The binder covered a patch of a VRR-NUC domain-containing protein from Novosphingopyxis sp. YJ-S2-01, formed by one face of a helix, the serine-rich loop before it and the strand after it. All structures were computed, and each change in binding reflects how a predictive model rated the variant's interface, not a measurement.

Target sequence: MPREAPKGASEVEIQASCKKRVEASFDAIMVAVPNGGKRSRWAAAQAKREGMRKGFPDTVIIGGLRNRGKVAFVEFKASSSLSTEQRDLLTTLHEAGHQCGVFRSQDTLADKLVDWGWL

Starting 70-residue minibinder: SEEFRRTVERLRAARSVEEARSAQRELLRLYRARGMSTNDAQMLIEDFYFNGKDDEAAVRRVIRIFERLQ

Structure prediction before any mutation:
Amino acid sequence: MPREAPKGASEVEIQASCKKRVEASFDAIMVAVPNGGKRSRWAAAQAKREGMRKGFPDTVIIGGLRNRGKVAFVEFKASSSLSTEQRDLLTTLHEAGHQCGVFRSQDTLADKLVDWGWL
Amino acid sequence: SEEFRRTVERLRAARSVEEARSAQRELLRLYRARGMSTNDAQMLIEDFYFNGKDDEAAVRRVIRIFERLQ
């Protein structure tokens, strides 16, 4: 394995390449949902009161005018599976009818957006 | 293999979070019983469920992987 970065860093590289590809190839924006970072007990309680949900997808892709009303909830993973909390929440969103996916490359994400009908 | 196929179909037909999660856990159990690691099994199941459960080629792929572990 030539460059063994921390898993988070490798996921960040995948996520960054996906953002560039999505925003260059589709009428869409890709928005990170900042769920990371250590918090004091007070800050964690405040975040929960404000509606932060552990395991919520790290990324939302939102359609522009050519993709009116389209939203996709996306997790990026390099070589690991979803955490239990991530899987539970993504399953909930998927069963509610939302576009959801787990992606490990920009090409697979782009292919899926095409399959979903994104322009 | 019949149990696995039925569980794949149960996941495809799930109409609730509880049904989907139950089928996902059973597929994990079945893959693991054939020696697959938890991480590999979970990756296969999530790729199938989120990206391919309505694609017949993906259905055949997850079944073929299971059968080759015999």

The binder's second helix lay against the target helix at Asp88, Thr91, Thr92 and Glu95. Its third helix ran from the target loop (Ser79 to Leu82), past Arg87 and Arg104, to Leu90, His94 and Val102. Each candidate carried one binder edit and was compared with the working design, the best up to that point.

## Candidate 1: R21Q

R21Q, in the binder's second helix, improved predicted binding. Arg21 had formed a salt bridge with target Asp88 and touched Thr91, but it also sat near the positively charged Arg87. Glutamine hydrogen-bonded to Asp88 without that like-charge pairing, and binder Lys53 gained a salt bridge to target Glu95. Relief of repulsion may have contributed, and the edit entered the working design.

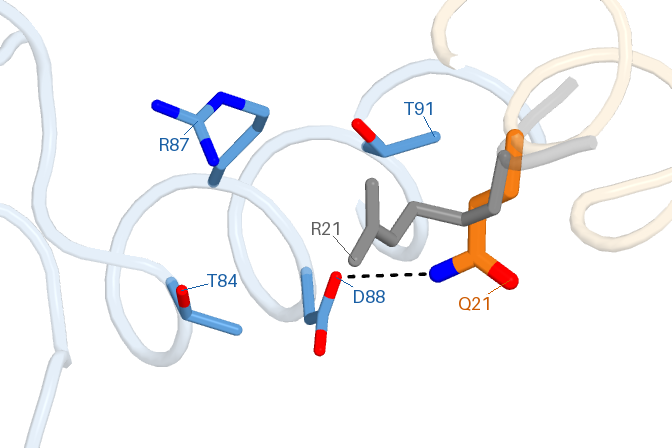
R21Q beside target Arg87, Asp88 and Thr91, with the old side chain in gray, the new one in orange and target residues in blue. The close-ups each come from a single predicted structure, whose polar contacts are dashed; the description keeps to bonds found in a majority of the models.

## Candidate 2: Y49L

Y49L, in the third helix, was predicted to diminish binding sharply. Tyr49 had rested against target Thr91 and His94 and hydrogen-bonded to His94 and Glu95. Leucine, shorter and without a polar tip, only grazed these residues. Binder Asp47 and Asn51 also lost polar contacts, suggesting that the disturbance spread along the helix.

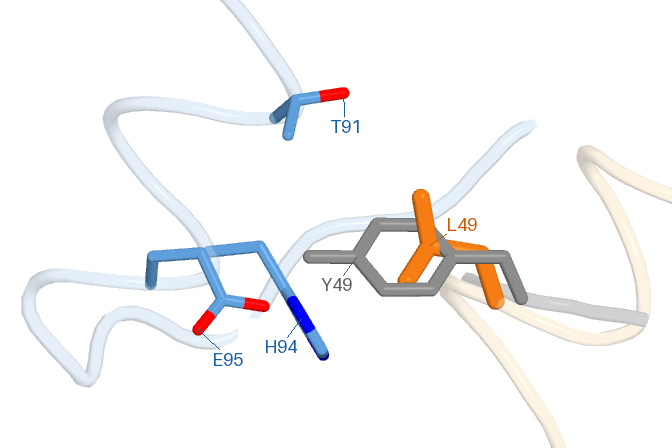
Y49L with target Thr91, His94 and Glu95.

## Candidate 3: Q42E

Predicted binding was essentially unchanged by Q42E. Gln42, in the third helix, had touched target Ser81. Glutamate added a hydrogen bond to that serine and a salt bridge to Arg87, but the cost of stripping water from the charges may have offset the gain. Glutamine stayed.

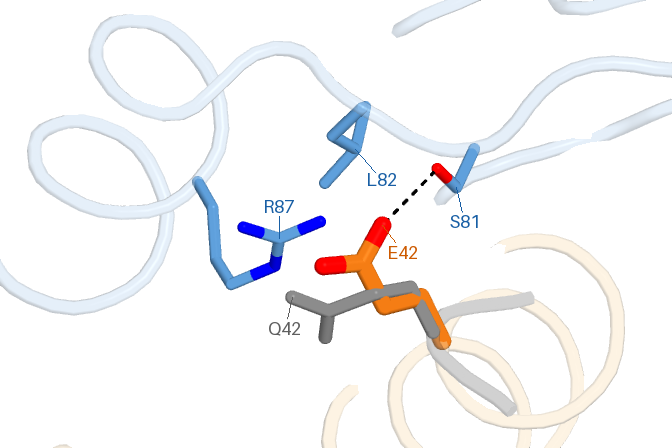
Q42E near target Ser81, Leu82 and Arg87.

## Candidate 4: E46M

The E46M candidate ranked far worse. Glu46, midway along the third helix, had formed salt bridges with target Arg87 and Arg104, hydrogen-bonded to the Leu82 backbone and lain against Ser81 and Leu82. Methionine has no carboxylate to serve these partners. The variant could not be placed reliably on the target, so its own contacts were unknown.

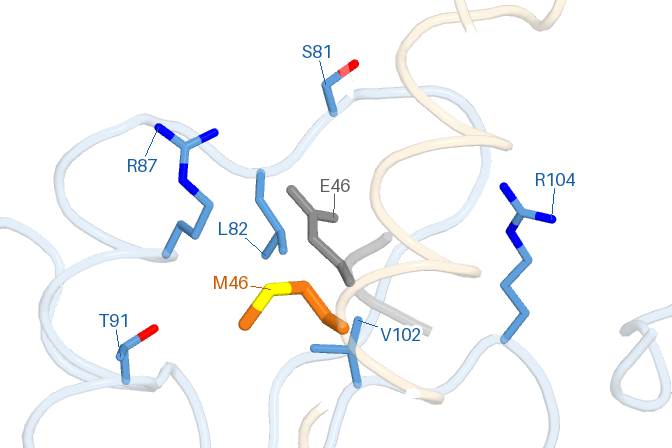
E46M among target Ser81, Leu82, Arg87 and Arg104.

## Candidate 5: Q21W

With Q21W, the binder was predicted to bind much more weakly. Tryptophan leaned on target Asp88 and Thr91 but gave up glutamine's hydrogen bond to Asp88, and binder Lys53 lost contact with target His94. A bulky ring was probably a poor match for this polar stretch of the target helix.

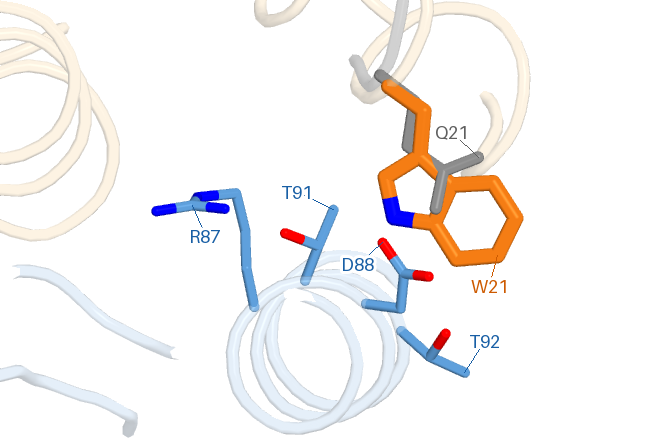
Q21W beside target Arg87, Asp88, Thr91 and Thr92.

## Candidate 6: K53R

K53R, in the loop after the third helix, ranked level with the working design. Arginine kept lysine's salt bridge to target Glu95 but not its contact with His94. Either positive side chain appeared adequate, and lysine was retained.

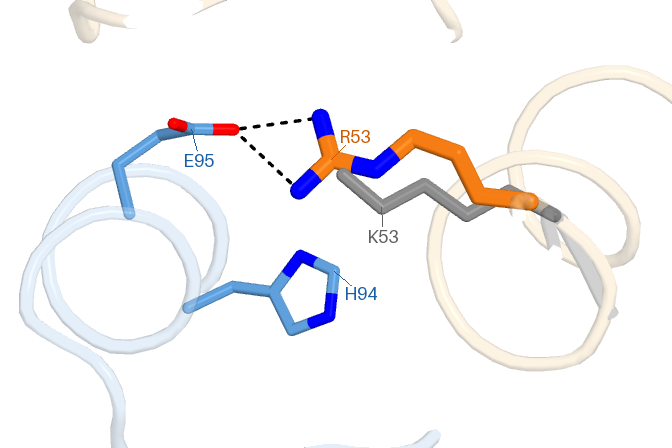
K53R with target His94 and Glu95.

## Candidate 7: A14P

The predicted effect of A14P was positive. Ala14, in the loop before the second helix, had scarcely reached target Glu95, whereas the proline ring settled against it. Binder Gln24 and Asn39 gained contacts with target Arg87 and Ser80, respectively, although binder Gln21 lost its hydrogen bond to Asp88. Proline restricts the backbone and may also have steadied the loop. The working design now carried A14P/R21Q.

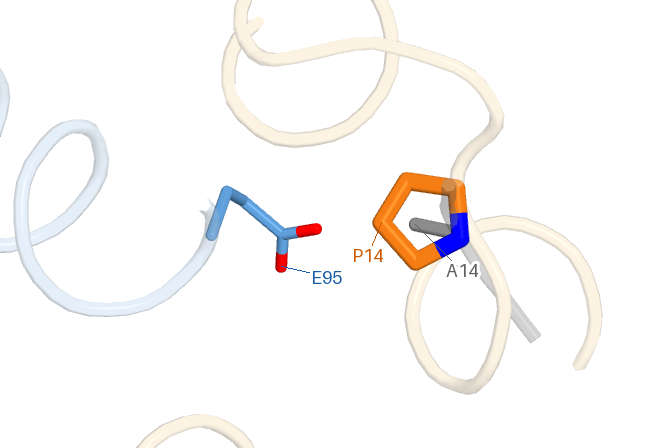
A14P next to target Glu95.

## Candidate 8: E46A

E46A greatly reduced predicted binding. Alanine made only marginal contact with target Leu82 and Val102, and both arginine salt bridges and the backbone hydrogen bond were gone. Binder Lys53 also lost its salt bridge, while Gln21 gained contacts that evidently did not compensate. Since a long and a short nonpolar replacement both fared badly, the carboxylate was probably what the site required.

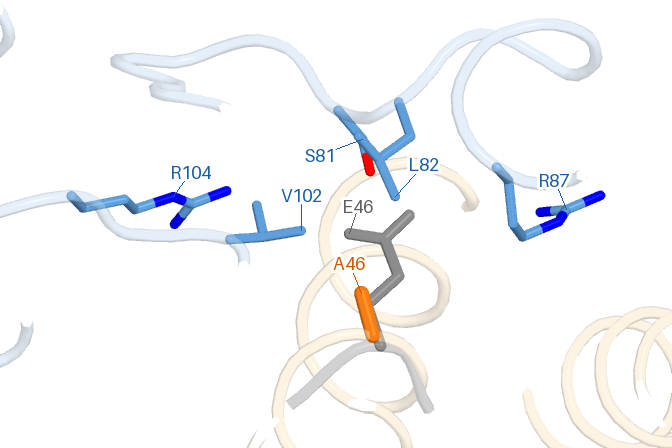
E46A among target Leu82, Arg87, Val102 and Arg104.

## Candidate 9: Q24L

Q24L, in the second helix, ranked much worse. Gln24 had hydrogen-bonded to target Thr91 and brushed Arg87. Leucine cannot form that bond and would put a branched, nonpolar group beside polar residues. No dependable binding arrangement emerged, however, so the cause remained uncertain.

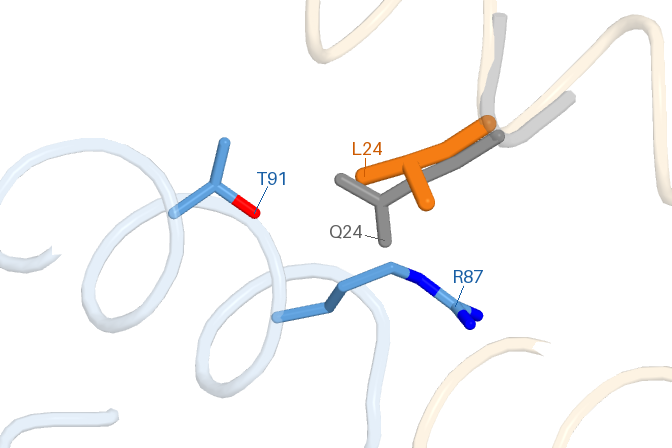
Q24L near target Arg87 and Thr91.

## Candidate 10: F50Y

F50Y made no appreciable difference to predicted binding. Phe50, in the third helix, had sat between the target's helix and strand, against Leu90, Thr91, His94, Cys100 and Val102. Tyrosine kept most of these contacts, exchanging Thr91 for Gly101, and a backbone hydrogen bond to target Lys112 shifted from binder residue 51 to 50. The shared ring seemed to do the work, and phenylalanine stayed.

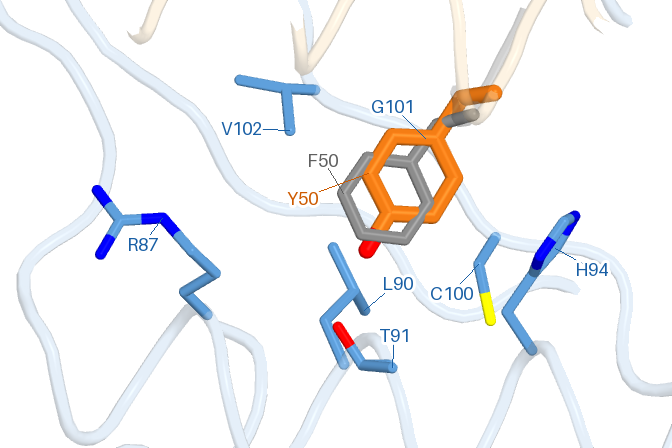
F50Y with target Leu90, His94, Cys100, Gly101 and Val102.

## Candidate 11: A20N

Predicted binding fell steeply with A20N. Ala20, in the second helix, had fitted against target Glu95, whereas asparagine touched Thr91. Binder Pro14 also lost Glu95, and Gln24 lost Arg87, although Gln21 regained its hydrogen bond. The larger, polar side chain may have disturbed the close approach of the two helices.

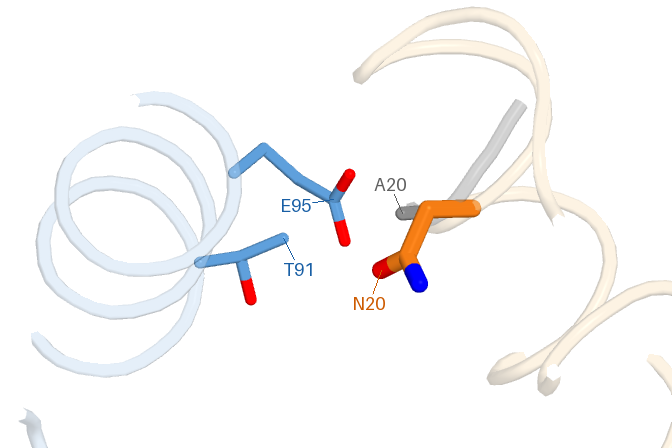
A20N near target Thr91 and Glu95.

## Candidate 12: F50S

The F50S variant was predicted to bind more weakly. Serine touched target Gly101 and hydrogen-bonded to the Val102 backbone, but it lost the ring's contacts with Leu90, Thr91, His94 and Cys100. One new hydrogen bond apparently could not replace the burial of this largely nonpolar surface, which tyrosine had preserved.

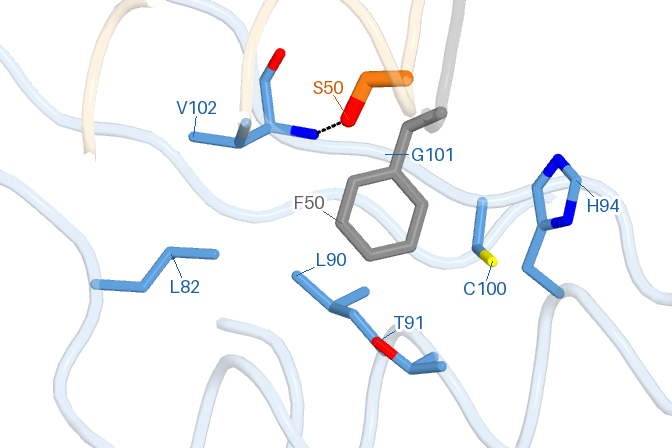
F50S with target Leu90, His94, Gly101 and Val102.

## Candidate 13: Y49F

For Y49F, the predicted effect was negative. Phenylalanine still lay against target Thr91 and His94 and also touched Glu95, but it lacked tyrosine's hydrogen bonds to His94 and Glu95. Because only the hydroxyl was removed, the result pointed to a contribution from that group. The steeper loss with leucine suggested that the ring mattered too.

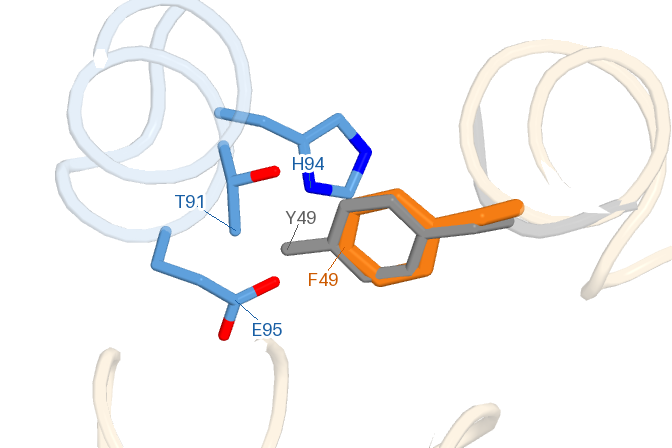
Y49F beside target Thr91, His94 and Glu95.

## Candidate 14: N39Y

N39Y, in the third helix, ranked far below the working design. Asn39 had hydrogen-bonded to the backbone of target Ser79 and Ser81 and to the Ser81 side chain. Tyrosine rested on Ser79 and Ser80 without these bonds, and binder Gln42 and Met43 lost contacts as well. The compact amide probably fitted the loop's polar groups in a way that a large ring could not.

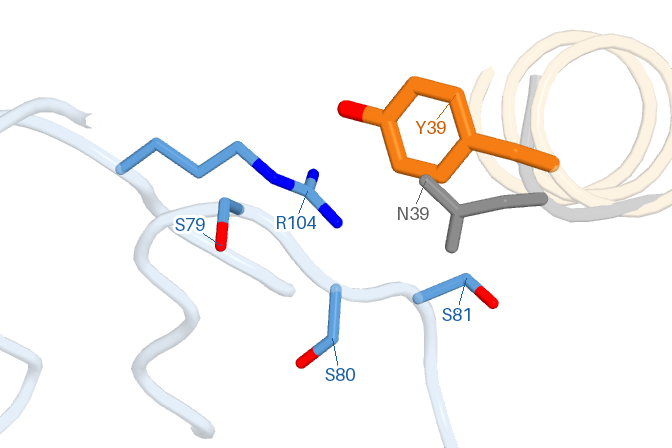
N39Y at target Ser79, Ser80 and Ser81.

## Candidate 15: Q42W

Q42W was predicted to boost binding. In the working design, Gln42 had touched target Ser81 and Arg87 and hydrogen-bonded to the serine. Tryptophan lost the bond but still met both residues. Its broad ring may have covered more surface or interacted favorably with the arginine's positive charge, although the contacts alone did not explain the gain. The working design became A14P/R21Q/Q42W.

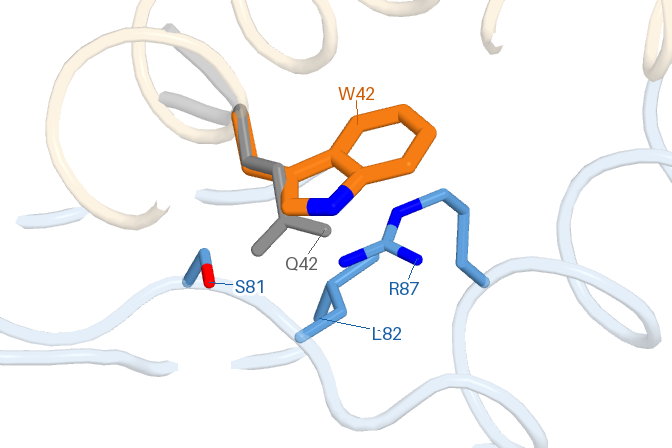
Q42W near target Ser81, Leu82 and Arg87.

## Candidate 16: Y49R

Y49R caused a large reduction in predicted binding. Arginine replaced tyrosine's hydrogen bond to target Glu95 with a salt bridge and hydrogen-bonded to His94 through the backbone, but it lost Thr91. Binder Lys53 lost both His94 and its own salt bridge to Glu95, and Phe50 lost Val102. The new charge may simply have displaced an existing pairing while sacrificing the ring's fit.

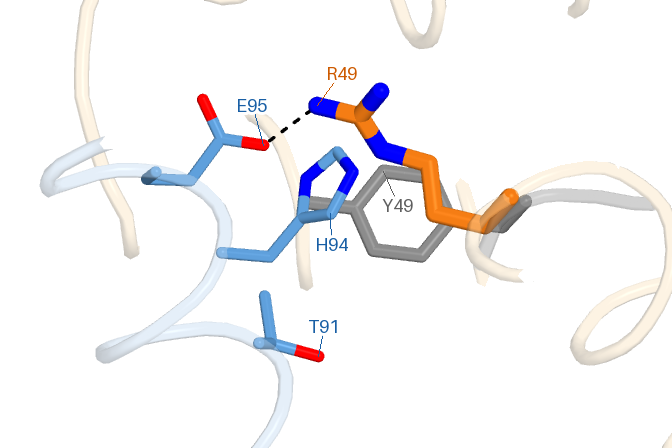
Y49R with target Thr91, His94 and Glu95.

## Candidate 17: Q24G

Q24G left predicted binding about where it was. Glycine made no consistent contact with the target, so the hydrogen bond to Thr91 vanished, and binder Ala20 lost contact with target Glu95. That bond therefore appeared dispensable, at least in this working design. Leucine's earlier penalty more likely came from its shape or nonpolar bulk than from the missing bond. Glutamine was kept.

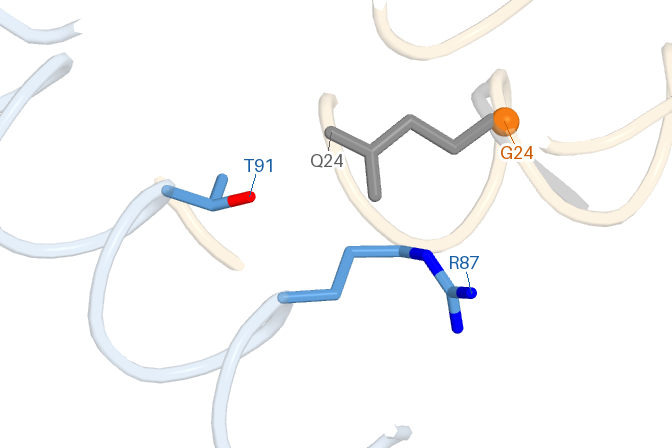
Q24G near target Arg87 and Thr91.

## The resulting design

The best design overall was candidate 15, carrying A14P/R21Q/Q42W. It ranked far better than the starting binder, and its interface was predicted with confidence.

Final sequence: SEEFRRTVERLRAPRSVEEAQSAQRELLRLYRARGMSTNDAWMLIEDFYFNGKDDEAAVRRVIRIFERLQ

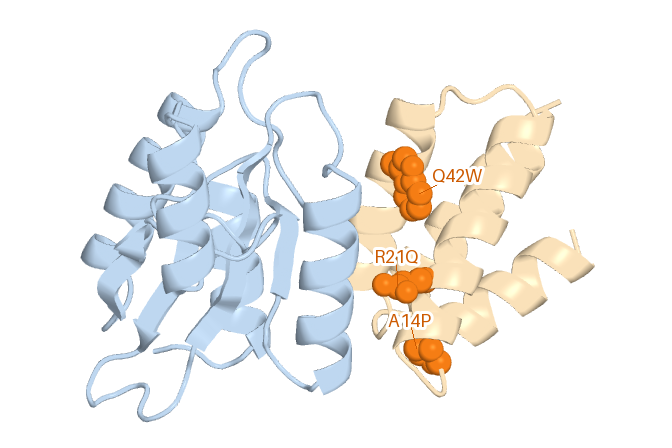
The whole final complex, with the target in pale blue, the binder in pale orange and side chains that differ from the start as orange spheres.

## What the predictions favored

The binder's third helix carried much of the modelled interface. The predictions favored glutamate at binder position 46, facing target Arg87, Arg104 and the Leu82 backbone, and asparagine at 39 to hydrogen-bond with the serine loop. They favored tyrosine at 49, with its ring against Thr91 and His94 and its hydroxyl toward Glu95, and either phenylalanine or tyrosine at 50 to cover Leu90 and Val102. Tryptophan suited position 42, beside Ser81 and Arg87, where an added salt bridge brought no benefit.

Around the target helix, the predictions favored proline at binder position 14 and a small alanine at 20, both against Glu95, with neutral, polar glutamine at 21. Lysine or arginine served at 53, and glutamine or glycine at 24.

The substitutions to avoid, by these predictions, were nonpolar side chains at 46, large rings at 21 and 39, asparagine at 20, leucine at 24, loss of the hydroxyl at 49 and loss of the ring at 49 or 50.